# Editing a minibinder against a Miltoncostaea protein

The target was a glutathione S-transferase N-terminal domain-containing protein from Miltoncostaea.

Target sequence: MTLYDAPGCWKCVEVKRALDGLGLEYRAVTVRGDPAARAALVAAQGEPPQVPMLVDGGLAVWDRRRILAYLAETYGGAAPEGAGFRDLPSYMGGVCAVDDPGAC

Starting binder: SNLEKIIIYIVVREITIELRKELPGASREDLLDKVKDVFFKMLYKILKNILGFSDKEIDRIFLEINDYVDKIVEETIDEN

A model of the two together, with the target as the first chain:
Amino acid sequence: MTLYDAPGCWKCVEVKRALDGLGLEYRAVTVRGDPAARAALVAAQGEPPQVPMLVDGGLAVWDRRRILAYLAETYGGAAPEGAGFRDLPSYMGGVCAVDDPGAC
Amino acid sequence: SNLEKIIIYIVVREITIELRKELPGASREDLLDKVKDVFFKMLYKILKNILGFSDKEIDRIFLEINDYVDKIVEETIDEN
Repeated sequence: MTLYDAPGCWKCVEVKRALDGLGLEYRAVTVRGDPAARAALVAAQGEPPQVPMLVDGGLAVWDRRRILAYLAETYGGAAPEGAGFRDLPSYMGGVCAVDDPGAC
Repeated sequence: SNLEKIIIYIVVREITIELRKELPGASREDLLDKVKDVFFKMLYKILKNILGFSDKEIDRIFLEINDYVDKIVEETIDEN
């Protein structure tokens, strides 16, 4: 399980907290100054690349709220009571632009 | 640390009050996100550029205070 993050990203920190709270092991990839990490974000999302993005078993999920819904449904033991994570839009304000440091 | 919590409380509360005035139609969740955008952007600049903290240290600080920031915002919204 891989989490793409950037410095100063509070949304990324919340995803890390949720992963830790669920006891899930993950590798954090800091995108700052890493062309391969940026390319992975673009391959999944298109331009412009944004963090946080979680990759779990080949599934890429981005936006803080959508990632948290995915984790709750997949690892939290709860069935979704409304729109599941797949039905949530890719943008709900839960992302930071990789190319604009401090743009959260 | 108790002084740091008081400062965080005052600053986050003031941001919440101000943004609620500027964004009266925002949902509770969207207002919380906007407050955190403003607060953590300002905090990152202070910790990094003024106090010289590393990005790793800053991420740890963000992790430690996140729930407290959420609580302050929600309490402030509930008061008004």

Every structure and binding outcome here is a prediction, with no experimental measurement behind it.

## Trial 1: K36→E, K41→L and N66→F

In the starting binder, the first parent sequence, K36 lay against target W10 and formed a salt bridge with target E14. Binder N66 hydrogen-bonded to that same glutamate, and K41 touched target G102.

The predicted interface was less stable after these edits, so they were dropped. E36 and L41 still touched target W10 and G102 respectively, and F66 met target W10, E14 and R17. Depriving E14 of its polar partners may have outweighed the added packing.

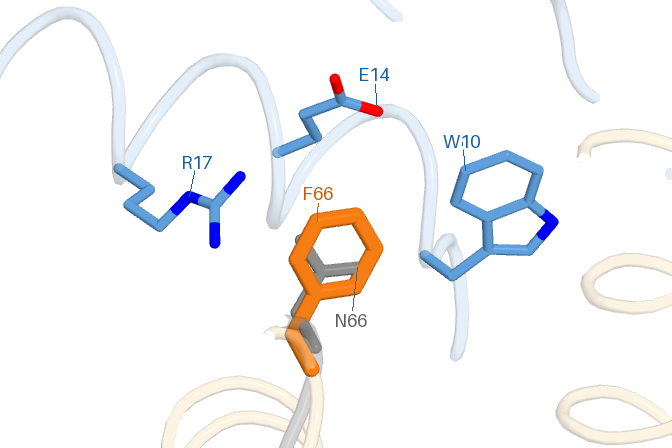
N66→F beside target W10, E14 and R17, with the old side chain gray, the new one orange and target residues blue. Throughout, dashed lines are the polar contacts of just the one model drawn; a bond that most other predictions lack is treated as absent in the text.

## Trial 2: Y44→R and D67→R

Binder Y44 rested on the target's P7–G8 loop, while D67 formed a salt bridge with target R17.

Taking on both arginines brought a predicted loss of binding. R44 touched target G8 and hydrogen-bonded to the backbone of target C104, but R67 found no lasting partner. Replacing a negative charge with a positive one beside R17 probably contributed.

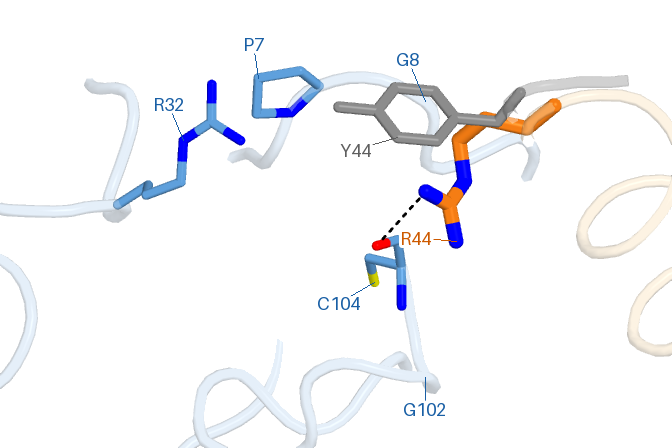
Y44→R with target P7, G8, R32, G102 and C104.

## Trial 3: F40→I, K41→S and F62→L

Both binder phenylalanines leaned on target W10, with F62 also reaching target G8 and V13. Binder K41 touched target G102.

Bearing these edits, the binder was expected to bind less strongly. I40 stayed against W10, S41 only grazed G102, and L62 kept just G8. Leucine may have been too small to span the surface the ring had covered.

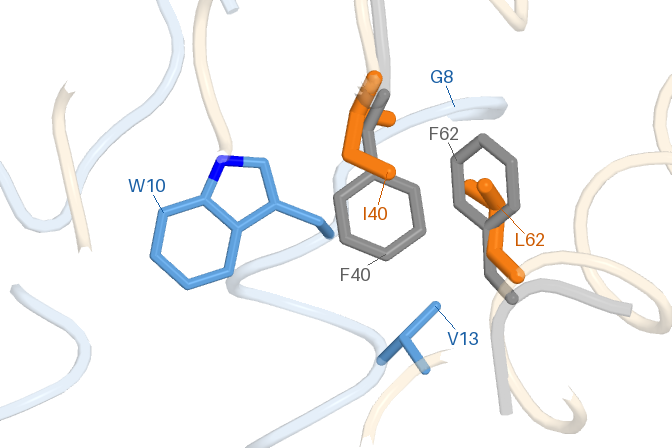
F62→L and F40→I with target G8, W10 and V13.

## Trial 4: D37→M and D67→Q

Binder D37 hydrogen-bonded to target W10, formed a salt bridge with target K11 and touched target C104. Binder D67 paired with target R17.

The prediction was a large regression from the parent sequence. M37 retained only C104, while Q67 held R17 through a hydrogen bond instead of a salt bridge. Both edits removed a negative charge facing a positive one, a likely source of the damage.

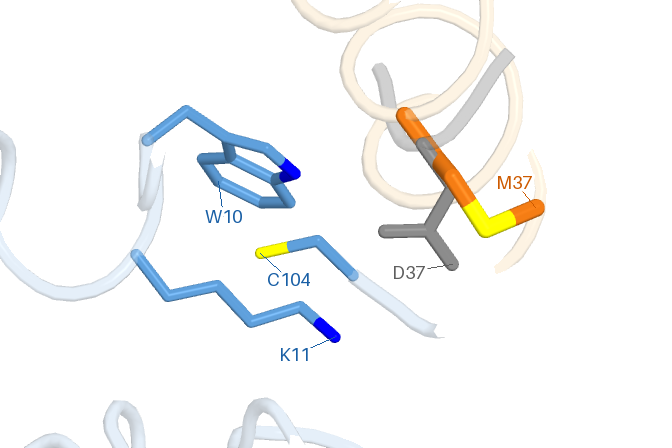
D37→M with target W10, K11 and C104.

## Trial 5: F62→A and D67→L

The binder's F62 covered target G8, W10 and V13, and its D67 balanced the charge of target R17.

Once these edits were introduced, the modelled interaction weakened. A62 made no consistent contact, and L67 touched R17 without pairing with its charge. Binder D59 also lost its salt bridge to target K16. Reduced packing and reduced attraction could both have mattered.

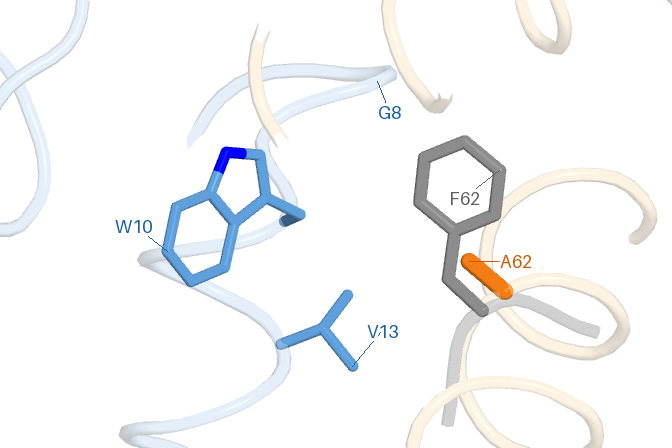
F62→A with target G8, W10 and V13.

## Trial 6: D33→E, K36→Y and Y44→M

Binder D33 and K36 both touched target W10, with D33 forming salt bridges to target R64 and R65, and K36 to target E14. Binder Y44 lay over target P7 and G8.

Against the parent sequence, predicted binding was far worse. The binder could not be placed reliably, so its new contacts were unknown. A disturbed charge network around W10 is one possible cause.

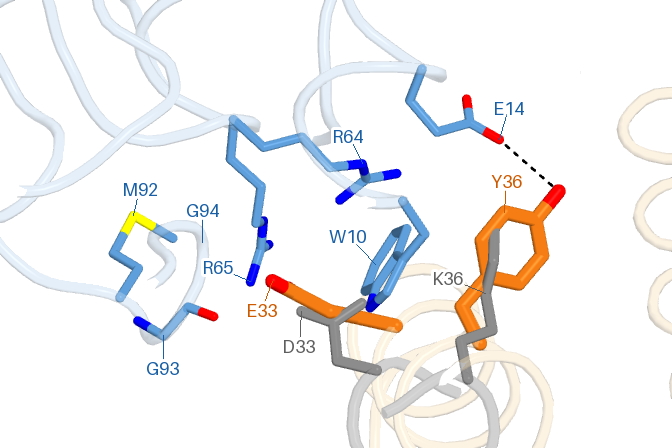
D33→E and K36→Y with target residues including W10, E14, R64 and R65.

## Trial 7: D33→F and K36→M

Hydrophobic side chains replaced binder D33, the partner of target R64 and R65, and binder K36, the partner of target E14.

The computed interface was much less stable. No trustworthy binding arrangement emerged, but neither replacement can form a salt bridge, which suggests that greasy side chains near target W10 could not stand in for the charged ones.

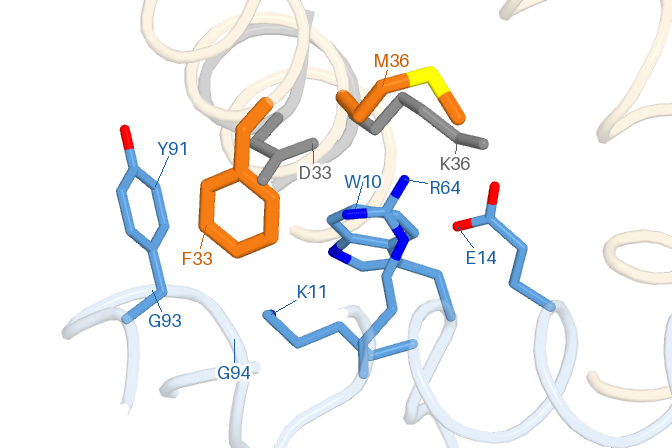
D33→F and K36→M with target residues including W10, K11, E14 and R64.

## Trial 8: F40→I and L63→D

Binder F40 sat against target W10, and L63 against target V13 and R17.

The expected result was a loss of binding. I40 kept W10, while D63 kept the leucine's neighbours and added a salt bridge to R17. Elsewhere, binder Y44 lost target P7, and binder D59 traded its salt bridge with target K16 for a hydrogen bond to the backbone of target G8. The new charge pair may not have repaid those shifts and the missing ring.

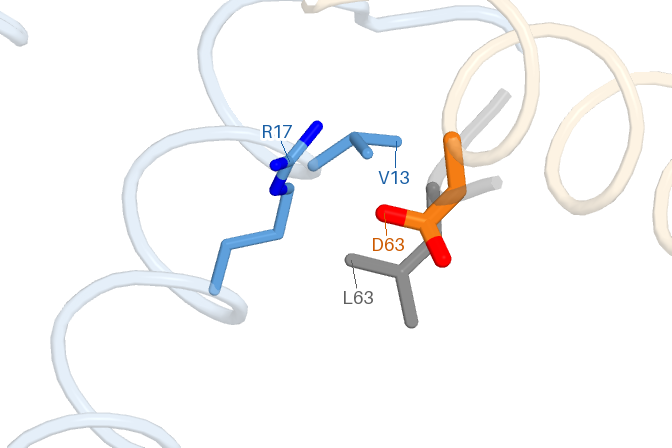
L63→D with target V13 and R17.

## Trial 9: K36→N and D67→S

Binder K36 and D67 formed salt bridges with E14 and R17, respectively, on a target helix.

With these neutral replacements, the binder was predicted to hold the target less tightly. N36 still touched target W10 and S67 still touched R17, but both bridges were gone, and binder F62 slipped off W10. Polarity alone seemed a poor substitute for complementary charge.

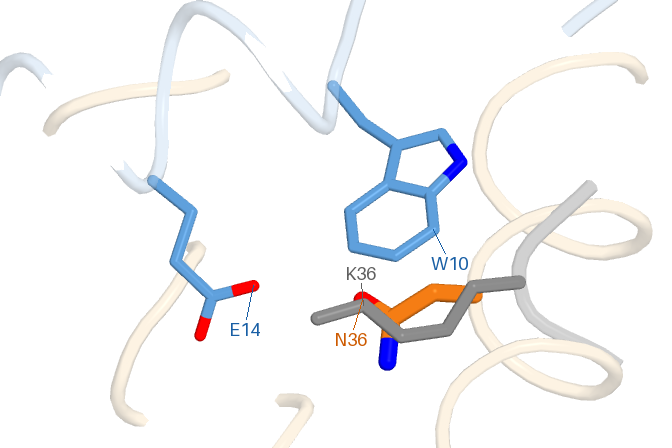
K36→N with target W10 and E14.

## Trial 10: K36→V and D37→M

These neighbours on the binder's second helix both contacted target W10, and paired with target E14 and K11 respectively.

Predicted binding fell far below that of the parent sequence. The binder docked differently, with V36 against target R65 and M92, and M37 against target L88 and M92. The charged pair had probably helped fix the original orientation.

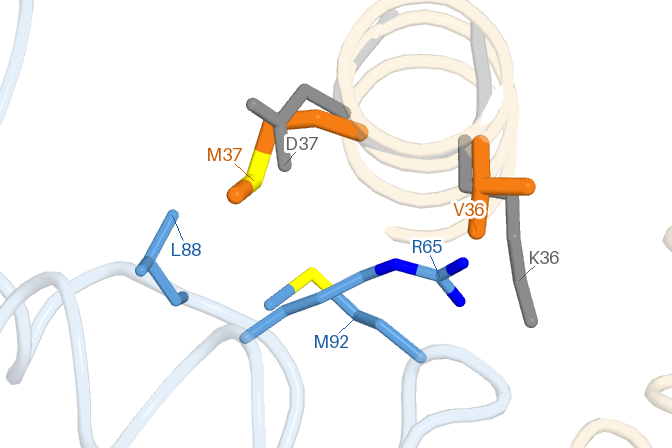
D37→M and K36→V with target R65, L88 and M92, with the old binder laid onto the new pose.

## Trial 11: D30→Y and K36→R

Binder D30 formed a salt bridge with target R65, while K36 engaged target W10 and E14.

With both edits in place, the computed interaction weakened. Y30 had no persistent contact. R36 preserved the lysine's contacts but brought its positive charge near target R64. The lost bridge, the new repulsion or both could have been responsible.

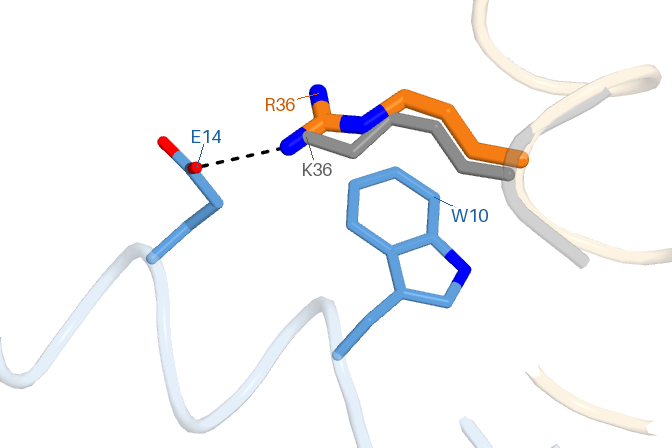
K36→R with target W10 and E14.

## Trial 12: K36→H and D55→F

Binder K36 met target W10 and E14. On the binder's third helix, D55 touched target P7 and formed a salt bridge with target R32.

This variant came out far worse in the prediction. Its placement was too uncertain to read contacts from. Histidine is mostly uncharged at neutral pH, so both salt bridges were plausibly lost.

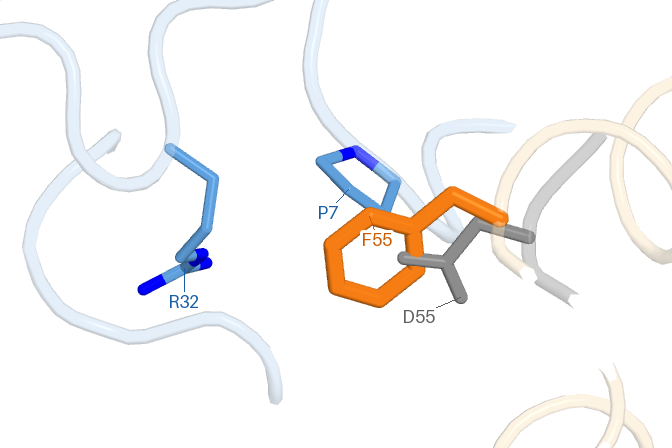
D55→F with target P7 and R32.

## Trial 13: K41→S and L63→Y

The parent sequence was still the starting binder, whose K41 touched target G102 and whose L63 lay against target V13 and R17.

The predicted interface was more stable, and this design became the parent sequence. S41 hydrogen-bonded to the backbone of G102. Y63 kept the leucine's contacts, extended to target K16 and D20, hydrogen-bonded to D20 and made a backbone hydrogen bond with R17. A broad ring with a polar tip seemed to suit this partly charged helix surface, although neither edit was tested alone.

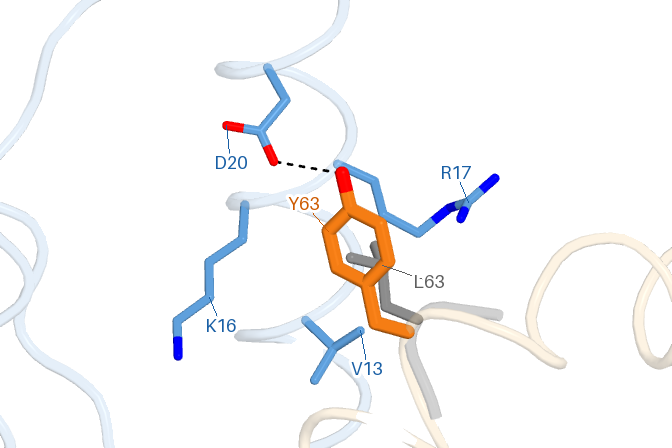
L63→Y with target V13, K16, R17 and D20.

## Trial 14: S41→K, Y63→D and I72→V

Binder S41 held the backbone of target G102, and Y63 spanned target V13, K16, R17 and D20. Binder I72 had no regular target contact.

Adopting these edits reduced predicted binding. K41 touched G102 without the hydrogen bond. D63 formed a salt bridge to R17 but lost K16 and D20, hinting that coverage mattered more here than an extra charge pair.

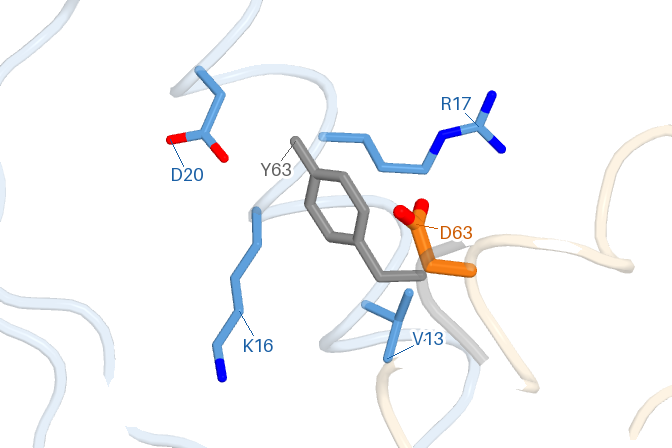
Y63→D with target V13, K16, R17 and D20.

## Trial 15: E29→Q and D59→V

Binder E29 formed a salt bridge with target R65, and D59 hydrogen-bonded to the backbone of target G8. Each also sat near a like charge, target E81 and D5 respectively.

The edited binder was expected to bind less strongly. Q29 only brushed target R64 and R65, and V59 scarcely reached target V13 and K16. Any relief from repulsion apparently failed to offset the lost polar contacts.

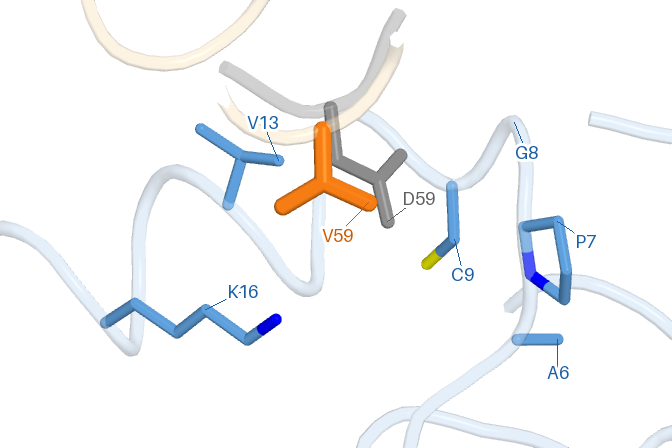
D59→V with target residues including G8, V13 and K16.

## Trial 16: F40→Y, Y63→D and N66→D

Binder F40 touched target W10, Y63 lay along the target helix from V13 to D20, and N66 touched target R17.

The prediction was a step back from the parent sequence. Y40 stayed on W10, and both new aspartates formed salt bridges with R17. However, D63 no longer reached target K16 or D20, and D66 sat close to the negative target E14, which may have outweighed those gains.

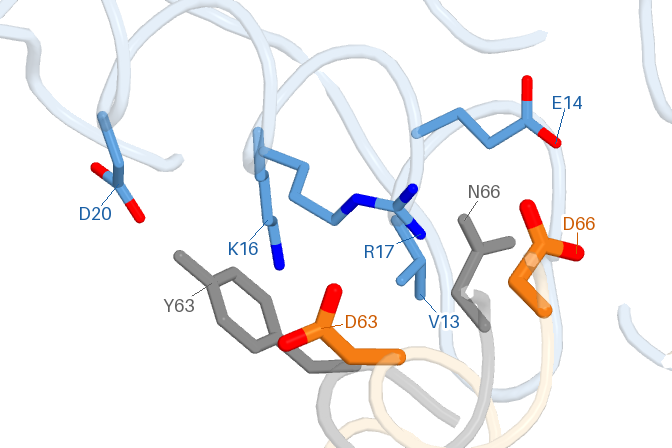
Y63→D and N66→D with target V13, E14, K16, R17 and D20.

## Trial 17: E4→A, V11→P and I72→V

E4 and V11 sat in the binder's first helix and I72 in its third. None was in steady contact with the target.

Once these edits were introduced, the modelled interaction strengthened, and all were kept. The new residues made no lasting target contacts either, so contacts did not explain the gain. An effect on the binder's own fold was possible, though proline usually disrupts helices and is no general recipe.

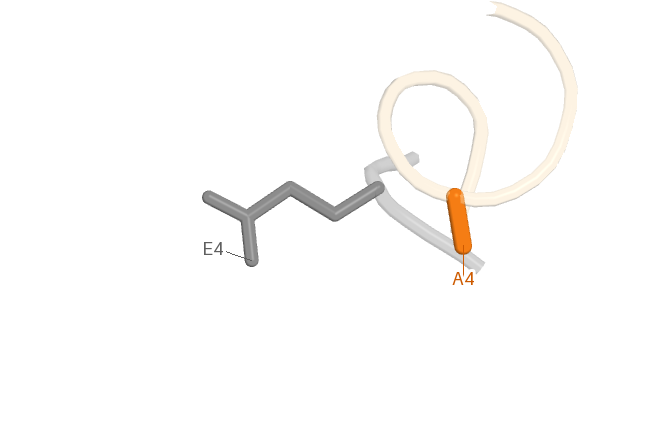
E4→A, with no target residue close enough to draw.

## The final design

The best design came from trial 17 and carried E4→A, V11→P, K41→S, L63→Y and I72→V. Its predicted binding was far better than the starting binder's, and its interface was modelled with confidence.

Final binder: SNLAKIIIYIPVREITIELRKELPGASREDLLDKVKDVFFSMLYKILKNILGFSDKEIDRIFYEINDYVDKVVEETIDEN

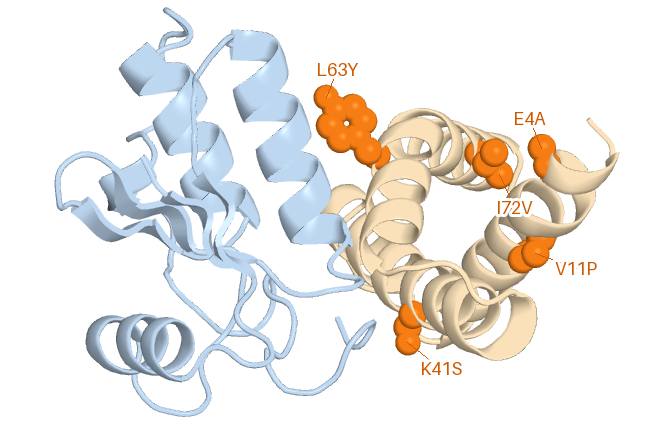
The final complex, with the target pale blue, the binder pale orange and side chains that differ from the start as orange spheres.

## What this target wants from a binder

The predictions favored matched charges around target W10, supplied by the binder's second helix: acidic E29, D30 and D33 facing the target's R64–R65 patch, K36 facing target E14, and D37 pairing with target K11 while hydrogen-bonding to W10. On the binder's third helix, they favored acidic D59 and D67 opposite target K16 and R17.

The preferred packing was aromatic, with binder F40 and F62 against target W10, binder Y44 on the target loops around P7 and G102, and binder Y63 along the target helix from V13 to D20. That last tyrosine arrived together with a small, hydrogen-bonding serine at binder position 41.

The predictions disfavored designs that neutralized or reversed the paired charges, shrank binder F40 or F62, or put aspartate at binder position 63. Every design that replaced binder K36 fared worse, even with arginine. Because edits always came in groups, these preferences describe patterns across trials, and the contribution of any single residue remains an inference.